Q: The target is MLP-like protein 328 (MLP328) from Arabidopsis thaliana: MATSGTYVTEVPLKGSAEKHYKRWRSENHLFPDAIGHHIQGVTIHDGEWDSHGAIKIWNYTCDGKPEVFKERREIDDENMAVTFRGLEGHVMEQLKVYDVIFQFIQKSPDDIICKITMIWEKQNDDMPEPSNYMKFVKSLAADMDDHVLKA

The starting binder is a nanobody: AVQLQASGGGFVQPGGSLRLSCAASGFTFSYYAMGWFRQAPGKEREFVSAISWSGDSTYYADSVKGRFTISRDNSKNTVYLQMNSLRAEDTATYYCAADEWITYSTPKEYDYWGQGTQVTVSS

Computed backbone of the complex, before any changes:
Amino acid sequence: MATSGTYVTEVPLKGSAEKHYKRWRSENHLFPDAIGHHIQGVTIHDGEWDSHGAIKIWNYTCDGKPEVFKERREIDDENMAVTFRGLEGHVMEQLKVYDVIFQFIQKSPDDIICKITMIWEKQNDDMPEPSNYMKFVKSLAADMDDHVLKA
Amino acid sequence: AVQLQASGGGFVQPGGSLRLSCAASGFTFSYYAMGWFRQAPGKEREFVSAISWSGDSTYYADSVKGRFTISRDNSKNTVYLQMNSLRAEDTATYYCAADEWITYSTPKEYDYWGQGTQVTVSS
């Protein structure tokens, strides 16, 4: 019986891994304008927009339902990876561990991959696996693609 | 209809090698992650290896790291498992599976499954 697990996928993106990484690492305030049907707001609870260890609160819509999520982020500039560690929110009612890693990897001058790793543990055996949240974060990365290239 | 046709199993002595193939049809192979799982009699099906749709990321169970190599050829819609230094405990039916992402938790999360191919390692 799987009460915990890890999901991994890759999203093909265009342009510069550094610019995509910067968006996710430091520029979350731009998300509502870019992908507002997914993300309605991002606010700083503690720290700065670009700080390792900052705590941010996300207001988003997943499967037609508005939700809130509070995370502490870890920044890994050497690997162009940012980790969002779940602290509070609707998702934490179902999961006691919810960590999402976004890593941006340059494959060629114009092609990148966003590798998404989701590490999770259910609150209890009756909770569903978080496949809907994996679909959601995959769509965030895919839909942000066009808006990084504009910037 | 989706089909995942695993082949390449057989009888081999300890220390020997086998190469499994899994030919896929009925879906867009290049959009899917592929995995290999195995099940010995009386045991639960367990994760062996997985490969991302691009082929750039590969994953292995600790029990097979360094001995098994997963690869894929998207032009042939086929995933492979090269099994070297085989041991008696590798004896199992080996199944290939396909899904939108790689999962370590259970085999049930994969969308499509093949019928499997038997690997028997015995002196």

Where do they meet?

A: The binder's CDR2 loop surrounds target Glu10, while CDR3 follows the same strand past target Val8 and Thr6 and reaches the helix carrying Met134. Numbering is sequential along each chain, with no antibody scheme. All structures and outcomes here are computed, and none is confirmed by experiment.

Q: Binder Tyr31, in CDR1, has no stable target contact. What is the predicted verdict on Tyr31→Glu?

A: Very favourable; modelled binding rises sharply, and this becomes the working design. Glu31 makes no lasting contact either, so its contacts don't explain the gain, although binder Trp101 now reaches target Lys138.

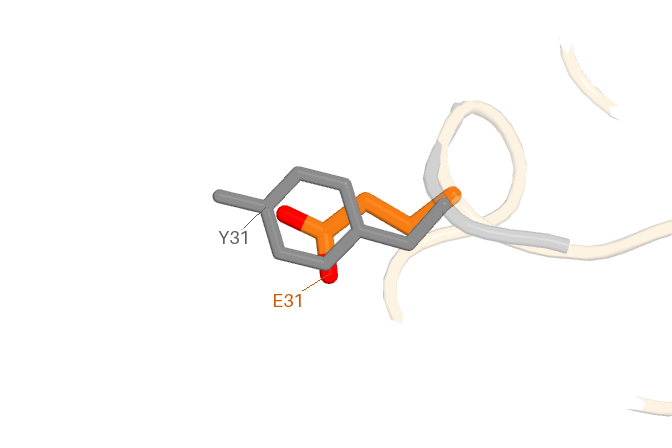
Tyr31→Glu, with the old side chain gray and the new orange; target residues, blue in close-ups, are too distant to appear. Only one of the repeated predictions is pictured each time, with dashes for its possible hydrogen bonds; the text goes by what most predictions agree on, which may be fewer bonds.

Q: Binder Trp101 lies against target Tyr7, Thr9, Ser131, Met134, Lys135 and Lys138, while binder Thr106 grazes target Trp120 and Glu129. Would Glu31→Asp/Trp101→Tyr/Thr106→Ser be expected to hold more firmly?

A: No, far less firmly in the prediction, which finds no reliable pose. Shrinking the ring that spans strand and helix is a plausible cause, but it isn't isolated.

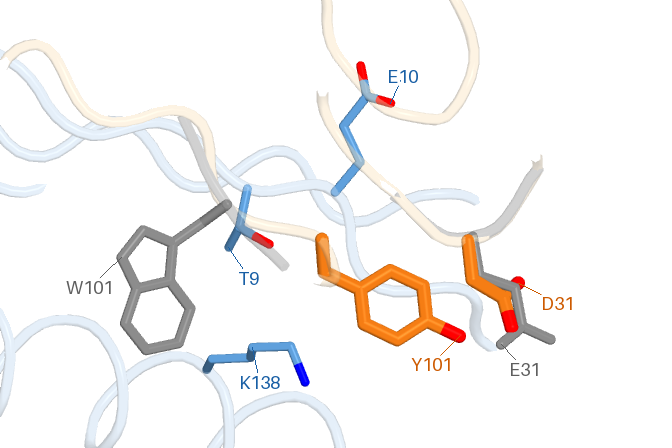
Trp101→Tyr and Glu31→Asp, with the old binder overlaid on the new pose, and target Thr9, Glu10 and Lys138.

Q: Binder Ser57 hydrogen-bonds to target Glu10, and binder Thr103 rests on target Tyr7. Could Ser57→Thr/Thr103→Arg/Thr106→Ser cost some predicted grip?

A: No, the modelled grip stays about the same. Thr57 keeps its bond, Ser106 hydrogen-bonds to target Glu129, and Arg103 forms a salt bridge with that glutamate. None is carried forward.

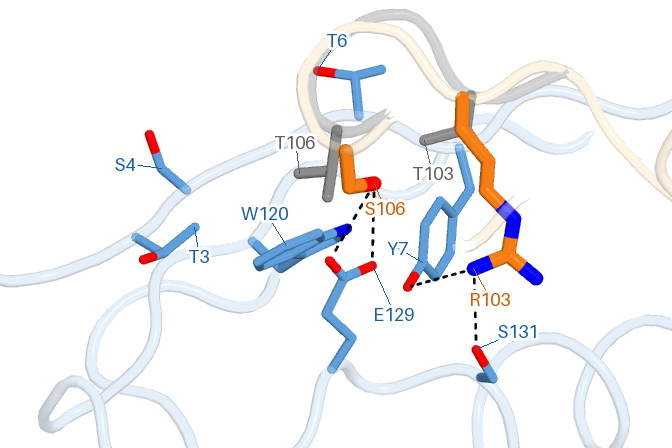
Thr103→Arg and Thr106→Ser near target Tyr7, Trp120, Glu129 and Ser131.

Q: Should I expect Thr103→Arg alone, beside target Tyr7, to leave binding intact or change it?

A: Leave it intact, by prediction. Arg103 bridges to target Glu129 and hydrogen-bonds to target Tyr7 and Ser131. The cost of desolvating and ordering a long, charged side chain may cancel these gains.

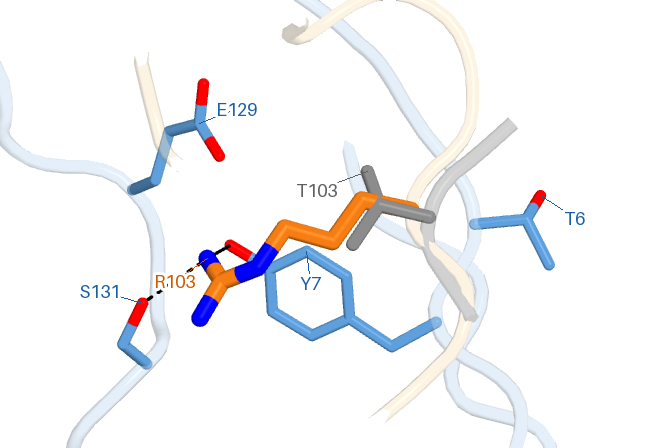
Thr103→Arg with target Tyr7, Glu129 and Ser131.

Q: Binder Glu31 has no regular partner, and Thr106 only brushes the target. How does Glu31→Asp/Thr106→Ser change computed affinity?

A: Probably lowers it, so the working design stays. Ser106 bonds to target Glu129, but the pose shifts and binder Trp101 leaves target Tyr7, Thr9 and Ser131, which may outweigh the new bond.

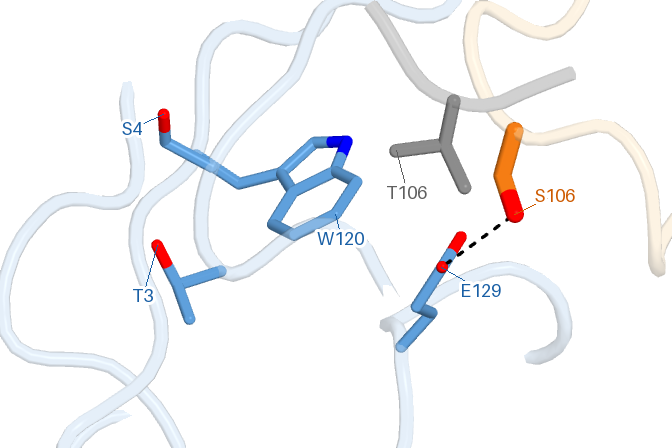
Thr106→Ser with target Thr3, Ser4, Trp120 and Glu129.

Q: Binder Trp53 covers target Glu10 and Pro12 and bonds to Glu10's backbone; binder Tyr104 rests on target Thr6. What is your verdict on Trp53→Met/Tyr104→Leu?

A: Favourable; predicted binding goes up, and both enter the working design. Met53 keeps the packing without the bond, Leu104 gains a backbone-to-backbone hydrogen bond with target Thr6, and binder Ser57 switches to target Lys115. Better strand pairing may be the reason.

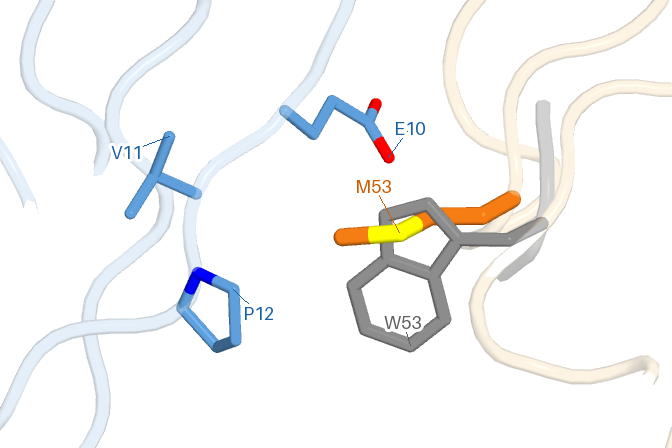
Trp53→Met beside target Glu10, Val11 and Pro12.

Q: Would Met53→Trp/Trp101→Tyr/Leu104→Tyr, undoing that pair and changing the ring against the target helix, be expected to hold more firmly?

A: No, the modelled hold is far weaker. Tyr104 lacks the backbone bond, and Tyr101 loses target Ser131, Lys135 and Lys138. The reversions surrender the previous gain, and reduced helix coverage likely adds to the loss.

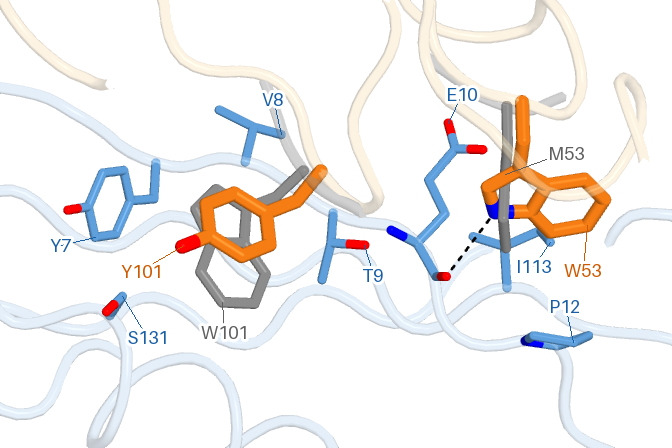
Trp101→Tyr and Met53→Trp with target Tyr7, Thr9, Glu10, Pro12 and Ser131.

Q: Binder Asp56 forms a salt bridge with target Lys107, though close to the like charge of target Glu10. Could Asp56→Tyr/Trp101→Met, also replacing the helix-facing ring, cost some grip?

A: Yes, the predicted grip loosens slightly. Tyr56 trades the bridge for packing against target Ile105, and binder Glu100 loses a bridge to target Lys138. Met101 retains target Tyr7, Ser131 and Met134, so a flexible hydrophobic chain may partly replace tryptophan.

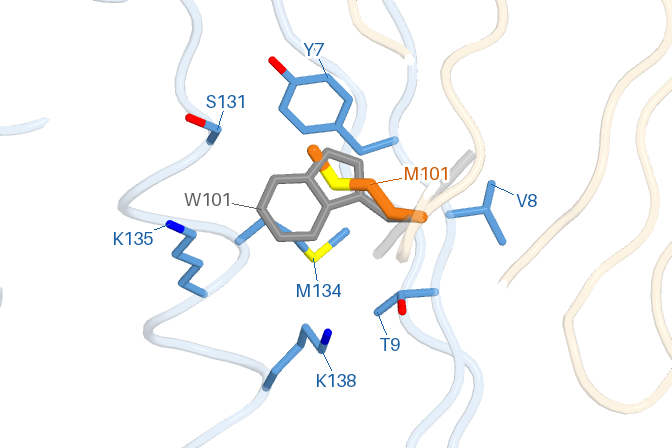
Trp101→Met with target Tyr7, Ser131, Met134, Lys135 and Lys138.

Q: Binder Met53 touches target Glu10 and Pro12, and binder Leu104 pairs with target Thr6. Should I expect Glu31→Asp/Met53→Trp/Leu104→Phe to change binding?

A: Predicted binding stays about level, and the working design is unchanged. Asp31 has no stable partner, Trp53 regains its bond, and Phe104 keeps the backbone pairing. Neither methionine nor leucine seems essential.

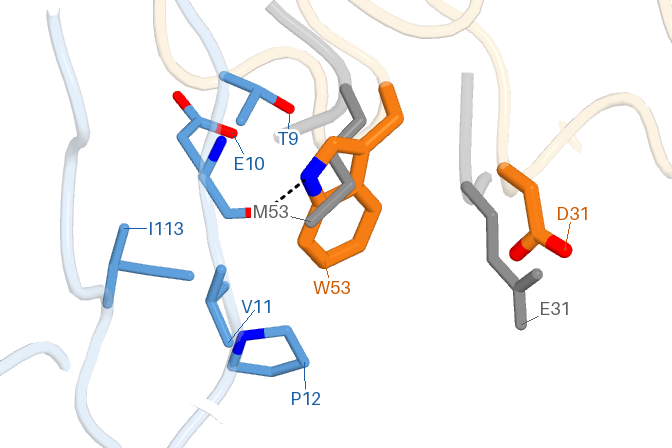
Met53→Trp and Glu31→Asp with target Glu10, Pro12 and Ile113.

Q: Binder Ser52 bonds to target Glu10, and binder Tyr59 meets target Val8 and Lys115. In CDR3, Ser105 skims target Gly5, and Glu109 abuts target Glu129. How does Ser52→Arg/Met53→Asn/Tyr59→Trp/Ser105→Gln/Glu109→Lys change affinity?

A: It is predicted to fall steeply, with no trustworthy pose. Bulkier residues may crowd the area around target Glu10, but no single mutation can be blamed.

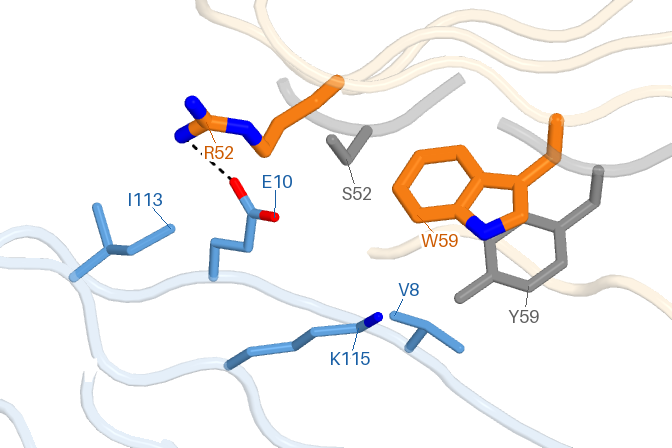
Ser52→Arg and Tyr59→Trp with target Val8, Glu10, Ile113 and Lys115.

Q: Binder Ser57 bonds to target Lys115, binder Thr103 still touches target Tyr7, and binder Lys108 has no stable partner. What verdict would you give Met53→Trp/Ser57→Thr/Thr103→Arg/Ser105→Gly/Lys108→Asp?

A: Favourable; computed binding rises, and all five join the working design. Trp53 and Thr57 bond to target Glu10, Arg103 bridges to target Glu129, and binder Thr106 settles against target Trp120. Gly105 and Asp108 make little or no contact, though flexibility or charge could contribute. Arg103 was neutral alone, and the credit can't be assigned.

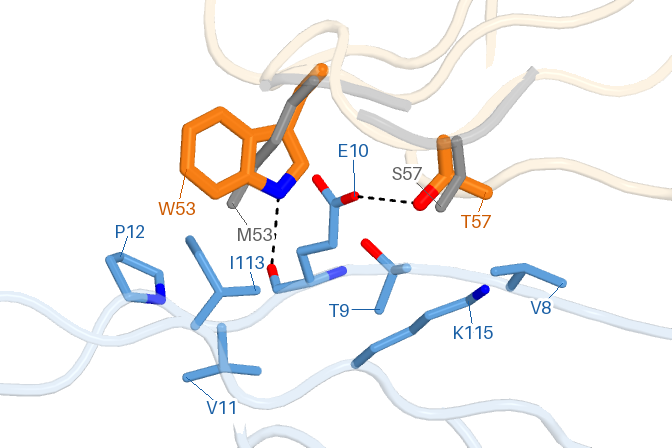
Met53→Trp and Ser57→Thr with target Glu10, Pro12, Ile113 and Lys115.

Q: Binder Gly105 grazes target Ala2 and Ser4; binder Thr106 now lies against target Ala2, Trp120 and Glu129. Would Gly105→Asn/Thr106→Ser give a firmer predicted hold?

A: No, a slightly weaker one in the model. Asn105 meets target Gly5, and Ser106 bonds to target Glu129 but loses threonine's packing. That methyl group may be worth more than an added hydrogen bond.

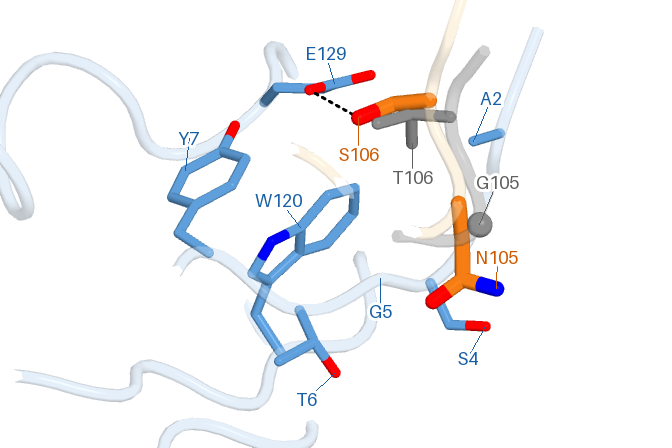
Thr106→Ser and Gly105→Asn with target Ala2, Gly5, Trp120 and Glu129.

Q: Binder Asp56 pairs with target Lys107, and binder Glu109 sits against the like-charged target Glu129. Could Asp56→Trp/Glu109→His cost some grip?

A: Yes, the computed grip slackens a little. Trp56 lies across target Ile105, Lys107 and Ile113, and His109 bonds to target Glu129. As with Tyr56, new packing may not repay the lost salt bridge.

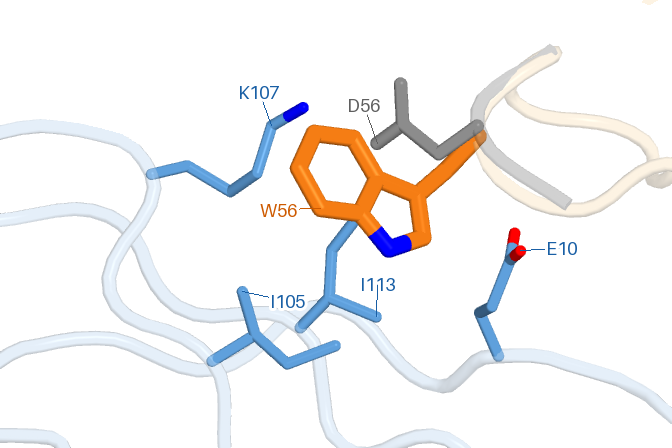
Asp56→Trp with target Glu10, Ile105, Lys107 and Ile113.

Q: Binder Gly35 has no stable target contact, while binder Leu104 pairs with target Thr6. Should I expect Gly35→Ala/Leu104→Phe to leave binding intact or change it?

A: Expect a slight change for the better; both join the working design. Ala35 stays off the interface, and Phe104 keeps leucine's contacts. A few contacts elsewhere disappear, leaving the gain unexplained.

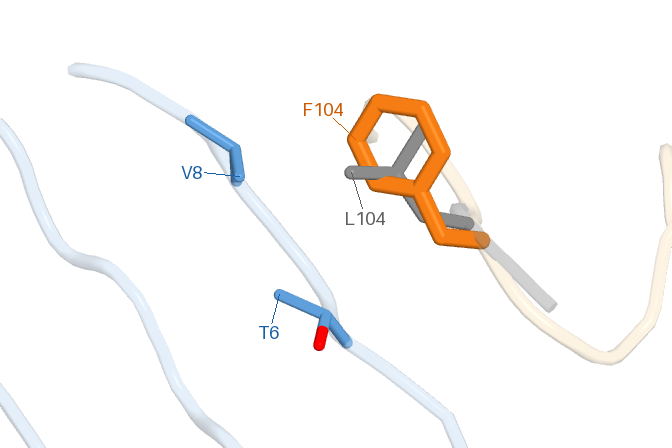
Leu104→Phe beside target Thr6 and Val8.

Q: Binder Arg103 touches target Tyr7 and bridges to target Glu129; binder Thr106 rests on target Trp120 and Glu129. How does Arg103→Gln/Thr106→Met change affinity?

A: Predicted affinity drops sharply. Gln103 keeps the Tyr7 contact without the bridge, and Met106 moves to target Met1 and Ala2. Giving up both holds on the Trp120 and Glu129 patch is the likely cost.

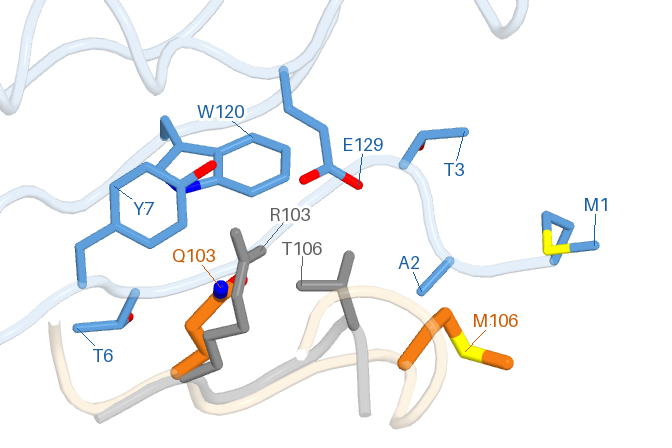
Thr106→Met and Arg103→Gln with target Met1, Ala2, Tyr7, Trp120 and Glu129.

Q: Binder Glu100 brushes target Thr9 and Lys135, binder Phe104 lies on target Thr6, and binder Glu109 remains near target Glu129. What is the verdict on Glu100→Arg/Phe104→Thr/Glu109→Lys?

A: Very unfavourable; modelled binding falls a long way. Thr104 keeps the backbone bond but loses its packing, Lys109 touches target Glu129 without a salt bridge, and Arg100 only skims target Thr9. Lost packing and positive charge near the target helix's lysines may both hurt.

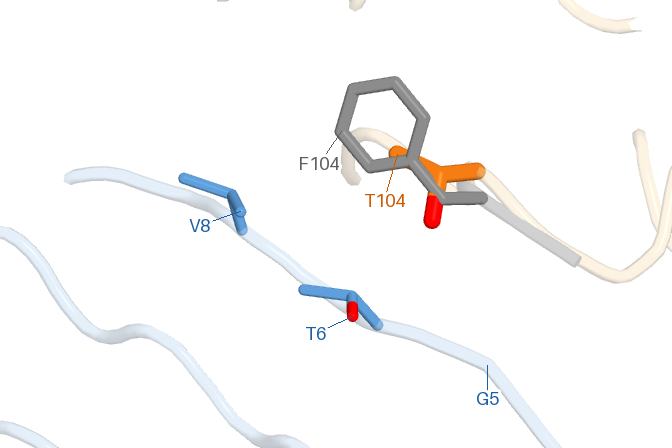
Phe104→Thr with target Gly5, Thr6 and Val8.

Q: Which design comes out best overall?

A: The one carrying Tyr31→Glu/Gly35→Ala/Ser57→Thr/Thr103→Arg/Tyr104→Phe/Ser105→Gly/Lys108→Asp. It has a confidently modelled interface and is predicted to bind far better than the start.

Its sequence is: AVQLQASGGGFVQPGGSLRLSCAASGFTFSEYAMAWFRQAPGKEREFVSAISWSGDTTYYADSVKGRFTISRDNSKNTVYLQMNSLRAEDTATYYCAADEWIRFGTPDEYDYWGQGTQVTVSS

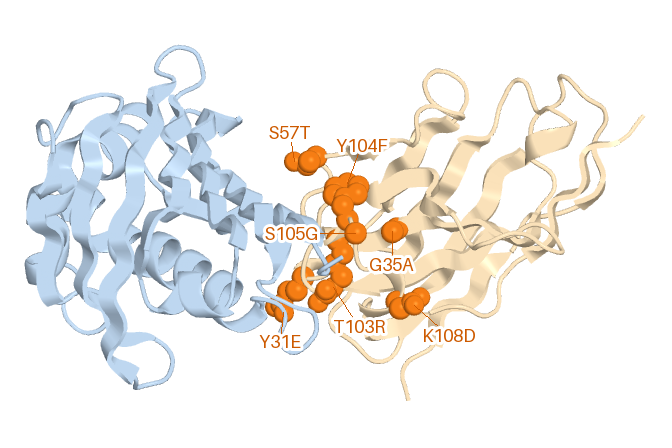
The final complex, target pale blue and binder pale orange, with side chains that differ from the start as orange spheres.

Q: What does this target want from a binder?

A: The predictions favour small hydroxyl side chains at binder positions 52, 54 and 57 around target Glu10, tryptophan or methionine at 53 over target Pro12, and aspartate at 56 facing target Lys107.

In CDR3, they favour Trp101 spanning strand and helix, with Ile102 and phenylalanine or leucine at 104 pairing backbones with target Val8 and Thr6. Binder Arg103 and Thr106 together suit the patch around target Glu129. Binder Glu31 gives the only gain traced to a single mutation, despite lacking a stable contact.

They disfavour designs that shrink binder Trp101, crowd CDR2, put threonine at 104 alongside added positive charge, or trade Thr106's packing for a polar bond, though each warning comes from combined mutations. Extra hydrogen bonds alone don't ensure better predicted binding.